# Mutating a nanobody against a WXG100 protein

The target is a WXG100 family type VII secretion target from Propionibacteriales.

Target sequence: MAGARIEDLHALYTTLQRSMQETDTMITNVDASLTQANEEWQSAGAAQFNESWVQFKQTLTNLCQAFAGAGTDVAFQHNKFAEGAKEQDKHPVLSPLTSPR

Starting nanobody, numbered sequentially along its chain: EVQLLESGGGEVQPGGSLRLSCAASGFTLSKFYMSWYRQAPGKQREWVSTINDNGDIMYAESVKGRFTISRDNAKNTLYLQMSSLRAEDTAVYYCAKGPGFGGGNWDRLGKYWGQGTLVTVKP

Structure prediction before any mutation:
């Protein structure tokens, strides 16, 4: 039967929101560790690694944004199903996700 | 260059109406999630309404039934028709560009805000 359980859409939204936040935390943690390492690590290899991290950080930033977009899509579906089933009291409106990056 | 320019704010009496506009340039408005947010003095920014690229619409519970989001694709402009205004609707209202559809071109929502337009509902 075609359709979706509204509870499952809410759980997916929450998972996407958490994944977005975890990606943001990952960037922060690597930045902090790299900053500490760079105090003494100043070789040509260090320069190359730092340059590579800048590029990879952009990929992770794009992933944060993708999670926010996907979570917003799921919020639209969740709210639409709740309204169609006249169950908005049980399933409050979910708001769009905003990327921290 | 992406630009969003809000207008239409002002002072109104309780129960009054206002229509806010957000003129967009640098992108095709209808291909992105477009949102209204608001921020009252001393409070965090609060989501109001969103329209997606398919034309589906969401409203915050506090405004549902009183506010209507719409867009005019020919003018590349987003609107918020506000009616039955209350004192708690007093805020600076912001237009925001959200993620686009297709090809993974989701943009960060917070980077593309207008300057805001003030709505004051007088006692």
């Amino acid at each position: 039967m075609a359709g979706a359980r509204i509870e499952d859409l809410h759980a997916l939204y929450t998972t996407l929101q958490r994944s977005m936040q975890e990606t943001d935390t990952m960037i922060t943690n690597v930045d902090a560790s790299l900053t500490q390492a760079n105090e003494e690590w100043q070789s040509a290899g260090a320069a190359q690694f730092n340059e590579s991290w800048v590029q990879f950080k952009q990929t992770l930033t794009n992933l944060c944004q993708a999670f926010a977009g996907a979570g917003t899509d799921v919020a639209f579906q969740h709210n639409k199903f709740a309204e169609g089933a006249k169950e908005q009291d049980k399933h409050p409106v979910l708001s769009p996700l905003t990327s921290p990056r | 260059e992406v630009q969003l320019l809000e207008s239409g704010g002002g002072e109104v009496q309780p129960g009054g109406s206002l229509r806010l506009s957000c003129a967009a340039s640098g992108f095709t408005l209808s291909k992105f999630y477009m949102s209204w947010y608001r921020q009252a003095p001393g409070k965090q920014r609060e989501w109001v309404s969103t329209i997606n690229d398919n034309g589906d619409i969401m409203y915050a519970e506090s405004v549902k039934g009183r506010f209507t989001i719409s867009r005019d694709n020919a003018k590349n402009t987003l609107y918020l028709q506000m009616s039955s205004l209350r004192a708690e609707d007093t805020a600076v209202y912001y237009c925001a560009k959200g993620p686009g559809f297709g090809g993974g071109n989701w943009d960060r929502l917070g980077k593309y805000w207008g300057q805001g337009t003030l709505v004051t509902v007088k006692p």

None of these binders has been made or tested; all structures and binding effects are computed predictions.

## CDR2 and the neighbouring loops

Round 1. Does Asp56Thr/Met58Ile outperform the starting nanobody, our first incumbent, at binding?

Prediction: No, it falls far short. In the incumbent's CDR2, Asp56 touches target Phe76 and forms a salt bridge with target Lys80, while Met58 lies against target Ala75 and Phe76. The variant cannot be placed reliably. Its beta-branched side chains may fit poorly around that aromatic ring.

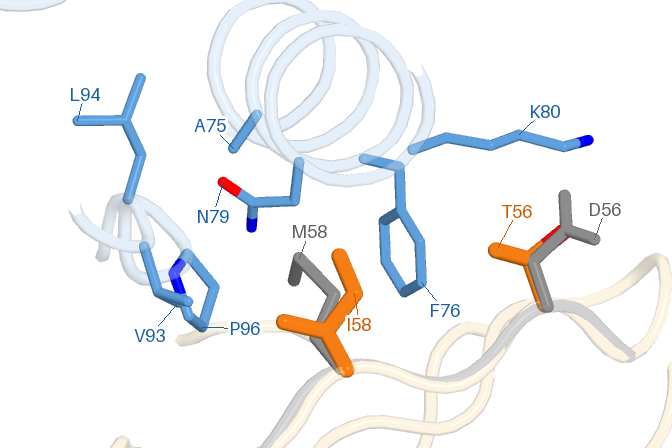
Asp56Thr/Met58Ile is overlaid on the incumbent's pose, with old side chains gray, new ones orange, and target residues, including Phe76 and Lys80, blue. In every panel, a dashed line is a polar contact in that particular model; only those that persist from model to model count as bonds in the text.

Round 2. What happens to binding with Ile57Trp/Arg108Asp?

Prediction: It likely goes down. Binder Ile57 only grazes target Phe76, but Arg108 in CDR3 meets target Gln65 and Arg101, hydrogen bonding to the latter's backbone. With no dependable variant pose, both the added bulk and the charge reversal remain suspects.

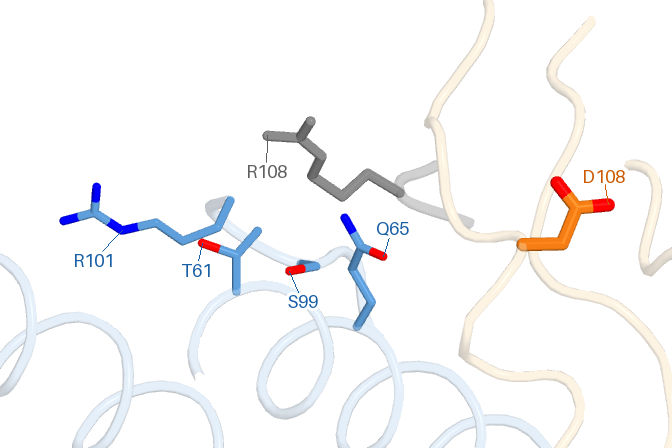
Arg108Asp is overlaid on the incumbent's pose near target Gln65 and Arg101.

Round 3. True or false: Met58Phe/Asp107Ser and the incumbent bind about equally?

Prediction: False; the variant binds far worse, and its position is uncertain. Binder Asp107 merely brushes target Gln65, so the likelier cause is a rigid ring replacing flexible Met58 against target Ala75 and Phe76.

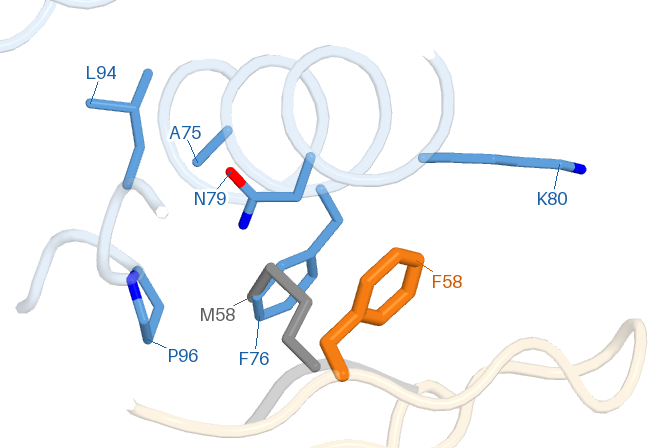
Met58Phe appears beside target Ala75, Phe76 and Asn79.

Round 4. Suppose Tyr33Leu is present. Does the nanobody become a poorer binder?

Prediction: Yes, a poorer one. In CDR1, Tyr33 rests against target Thr72 and Phe76 and hydrogen bonds to target Asp73. No trustworthy pose emerges for the variant, but leucine lacks both ring and hydroxyl, suggesting that one or both matter.

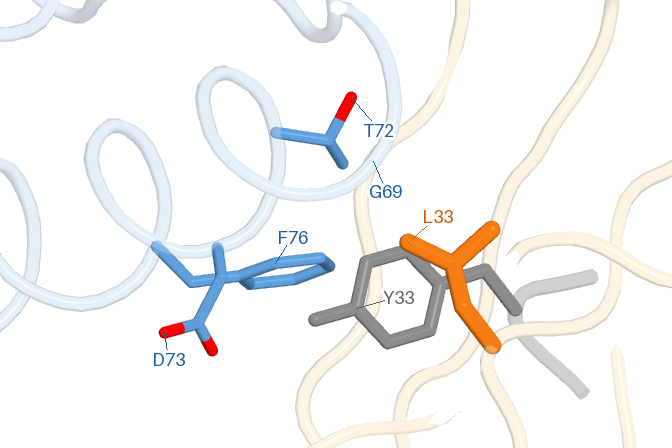
Tyr33Leu is shown with target Thr72, Asp73 and Phe76.

Round 5. Does Asp56Ile/Pro99Ser bind better than the incumbent?

Prediction: No, it binds much worse. Isoleucine cannot reproduce the salt bridge from Asp56 to target Lys80, and serine may loosen CDR3 where Pro99 sits over target Gly69. Neither explanation can be checked, because the variant's placement is unresolved.

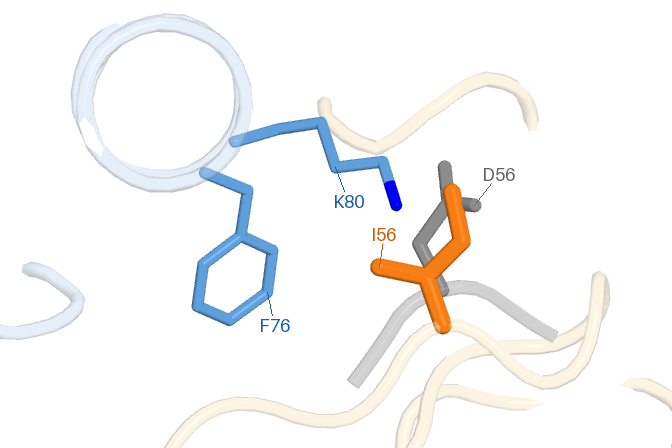
Asp56Ile is drawn with target Phe76 and Lys80.

## Side chains facing the target's helix and loop

Round 6. How does binding respond to Trp106Val/Arg108Tyr?

Prediction: It likely stays put, so the incumbent remains. In CDR3, Trp106 covers target Ala66, Gly69 and Ala70, whereas valine only skims target Gln65. Tyr108 keeps arginine's contacts with target Gln65 and Arg101, backbone hydrogen bond included, and adds target Ser99. Either the tryptophan contributes little or the tyrosine compensates.

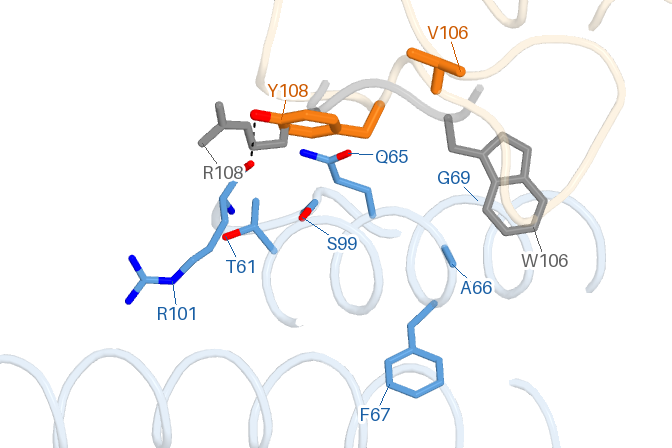
Trp106Val/Arg108Tyr appears with target Gln65, Ala66, Ser99 and Arg101.

Round 7. Met58Trp/Pro99Ser binds about as well as the incumbent: true or false?

Prediction: False; it binds worse, with no settled pose. Tryptophan may be too bulky for the space Met58 fills beside target Ala75 and Phe76, though losing the proline against target Gly69 could also contribute.

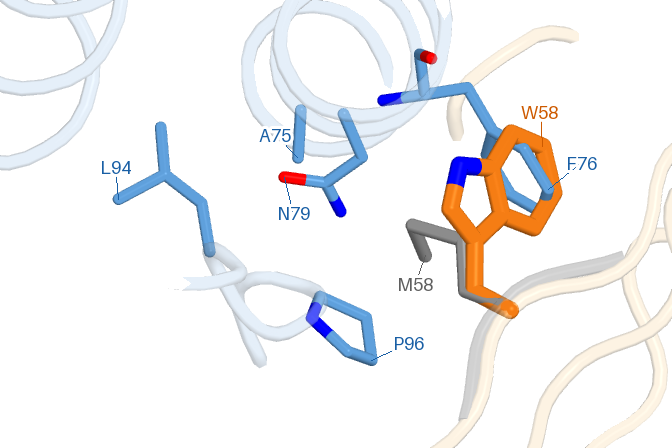
Met58Trp is overlaid on the incumbent's pose near target Ala75, Phe76 and Pro96.

Round 8. Would Tyr33Met/Met58Leu make this a poorer binder?

Prediction: Yes, a far poorer one. Both original side chains touch target Phe76, and methionine cannot replace the tyrosine's hydrogen bond to target Asp73. The variant's contacts are uncertain, but disturbing two neighbours of one ring plausibly compounds the damage.

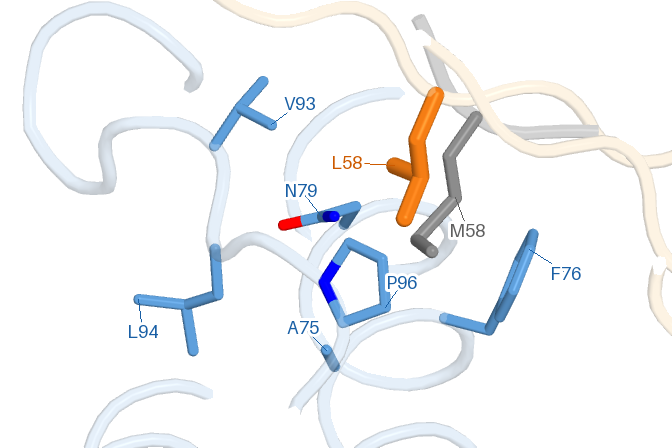
Met58Leu is shown near target Ala75, Phe76 and Leu94.

Round 9. Does Lys111Glu outperform the incumbent at binding?

Prediction: Yes, and it becomes the incumbent. Lys111 in CDR3 has no consistent partner on the target. Glutamate lies against target Thr98 and hydrogen bonds to the backbone of target Ser99. A carboxylate can accept a bond from a backbone amide, which lysine's amino group cannot, and this probably explains the gain. Meanwhile, binder Pro99 takes over from Arg108 in packing against target Gln65.

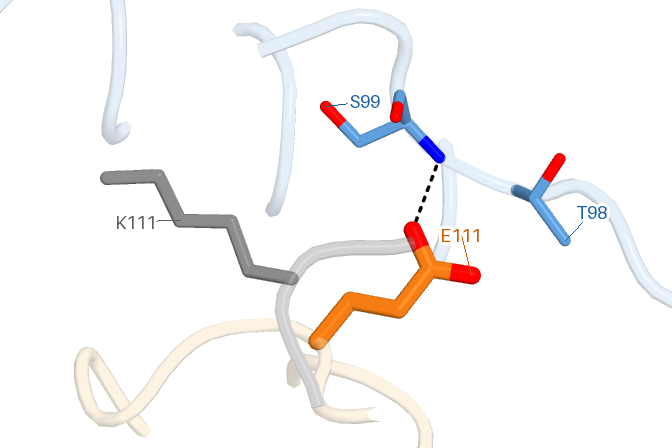
Lys111Glu appears with target Thr98 and Ser99, the old binder overlaid on the new pose.

## CDR2 around target Phe76

Round 10. What happens to binding when Asn52Leu/Asp56Tyr is added?

Prediction: It likely drops sharply. Binder Asn52 and Asp56 both press against target Phe76. The variant has no reliable pose, but larger, more hydrophobic residues may crowd that ring or distort the CDR2 turn.

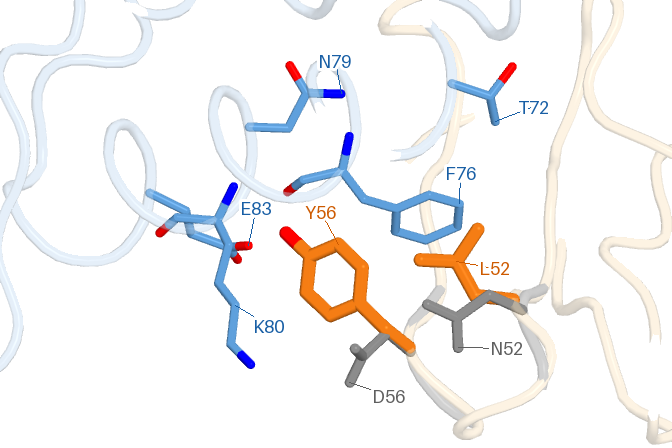
Asn52Leu/Asp56Tyr is overlaid on the incumbent's pose beside target Phe76 and Lys80.

Round 11. True or false: Met58Asn/Arg108Leu roughly matches the incumbent at binding?

Prediction: False; it binds far worse and cannot be positioned with confidence. Binder Met58 now meets target Phe76 and Asn79, while Arg108 scarcely reaches target Gln65. Exchanging the long, nonpolar methionine for short, polar asparagine therefore seems the larger cost.

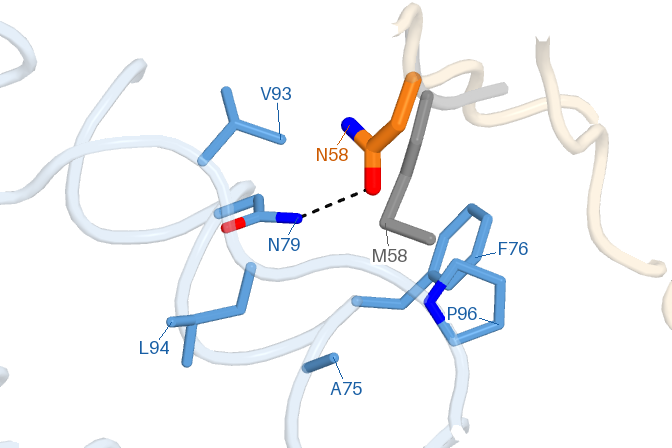
Met58Asn is drawn with target Ala75, Phe76 and Asn79.

Round 12. Suppose the incumbent carries Asn52His/Met58Thr. Is it a poorer binder?

Prediction: Yes, much poorer. Both binder positions border target Phe76, where histidine adds bulk and threonine lacks methionine's reach. Either could spoil the fit, although the variant's contacts remain undetermined.

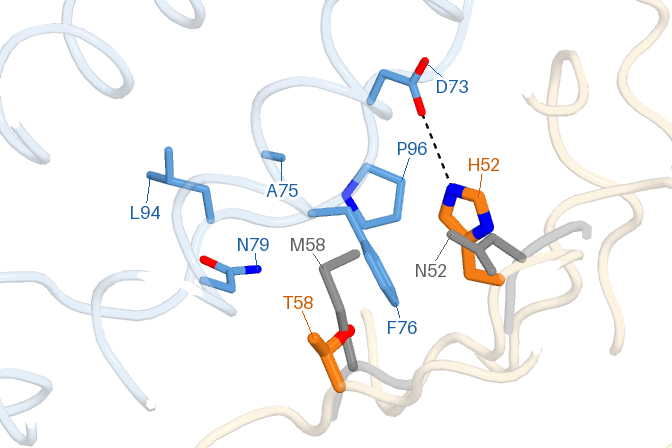
Asn52His/Met58Thr appears near target Asp73, Phe76 and Asn79.

## CDR3 and the interface rim

Round 13. Does Gly98Ile/Trp106Leu bind better than the incumbent?

Prediction: Yes, and both mutations are carried forward with Lys111Glu. Where binder Gly98 has no lasting contact, isoleucine reaches Pro96 and Thr98 in the target's loop. Leu106 gives up tryptophan's contacts with target Ala66 and Ala70, and binder Pro99 leaves target Gln65. The new nonpolar packing plausibly outweighs these losses, but neither mutation is tried alone.

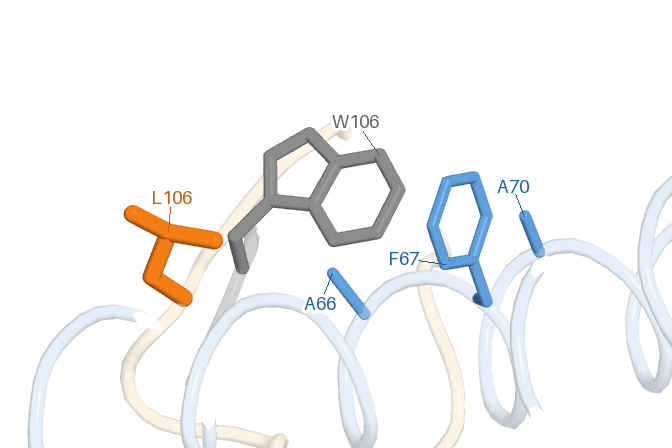
Trp106Leu is shown with target Ala66, Phe67 and Ala70.

Round 14. What does Asp53Asn/Phe101Gly do to binding?

Prediction: Binding likely goes up, making this the incumbent. Binder position 53, in CDR2, has no steady contact before or after. Gly101 keeps the backbone hydrogen bond to target Asp73 but loses phenylalanine's contact with target Ala70. The salt bridge from binder Asp56 to target Lys80, which comes and goes between models, also disappears. These contacts do not explain the gain.

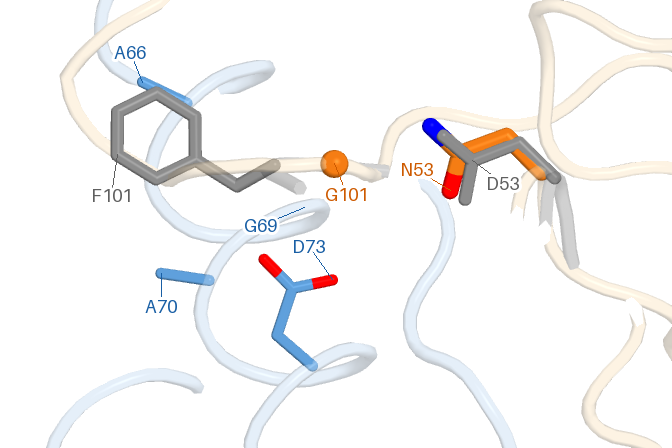
Asp53Asn/Phe101Gly is drawn with target Gly69, Ala70 and Asp73.

Round 15. Arg108Ala/Gly110Lys and the incumbent bind about equally: true or false?

Prediction: True, so the incumbent stays. Neither arginine nor alanine at binder position 108 holds the target here, and Lys110 loses only glycine's glancing contact with target Gln65. Binder Asp56 regains its salt bridge to target Lys80 without evident net benefit.

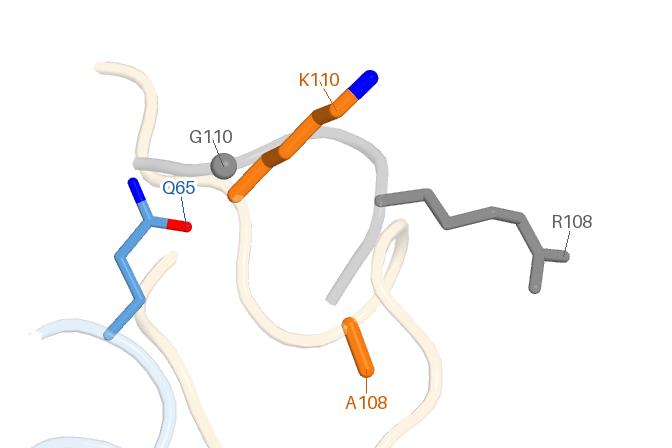
Arg108Ala/Gly110Lys appears with target Gln65.

Round 16. Would Gly102Ser make the nanobody a poorer binder?

Prediction: No, it is about as good as before, and the mutation is not kept. Binder Gly102 just grazes target Asp73 and serine finds no stable partner, suggesting that little depends on this contact.

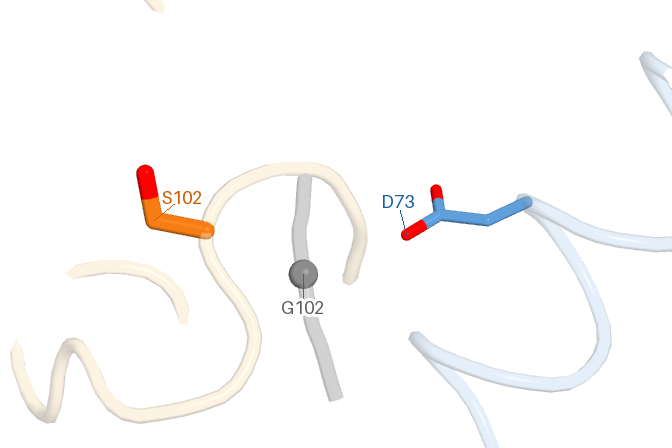
Gly102Ser is shown near target Asp73.

## The whole interface

The best design carries Asp53Asn/Gly98Ile/Phe101Gly/Trp106Leu/Lys111Glu. It is predicted to bind far better than the starting nanobody, with a confidently modelled interface.

Final sequence: EVQLLESGGGEVQPGGSLRLSCAASGFTLSKFYMSWYRQAPGKQREWVSTINNNGDIMYAESVKGRFTISRDNAKNTLYLQMSSLRAEDTAVYYCAKIPGGGGGNLDRLGEYWGQGTLVTVKP

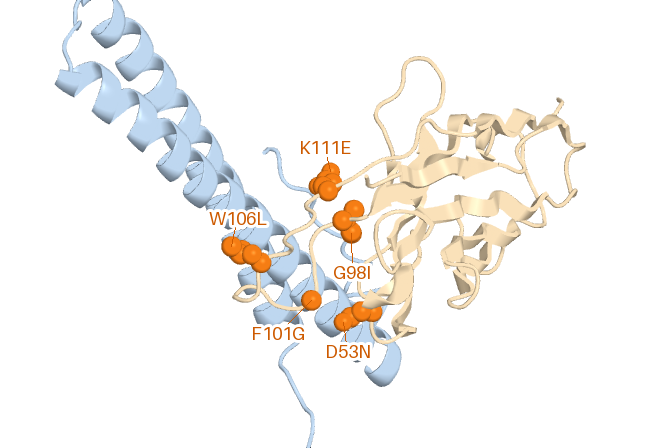
The final complex shows the target in pale blue and the binder in pale orange, with side chains that differ from the start as orange spheres.

On the target's helix, the predictions favor surrounding Phe76 with binder Tyr33, Thr50, Asn52, Asp56 and Met58. That means an aromatic at 33 that can hydrogen bond to target Asp73, small polar residues at 52 and 56, and flexible methionine at 58. Every variant altering these four positions is predicted to bind worse, so aliphatic replacements at 33, bulky or beta-branched ones at 52 and 56, and branched, aromatic or short polar ones at 58 are best avoided. Only position 33 is mutated alone, however, and the salt bridge to target Lys80 appears dispensable.

Along the target's loop, where binder framework Trp47 rests on target Val93, Ser95 and Pro96, the predictions favor glutamate at binder position 111 to engage the backbone of target Ser99. They also favor nonpolar Ile98 against target Pro96, at least when paired with Leu106. Elsewhere in CDR3, Pro99 lies against target Ala68 and Gly101 bonds to target Asp73 through its backbone, while large side chains at binder positions 101, 106 and 108 appear unnecessary.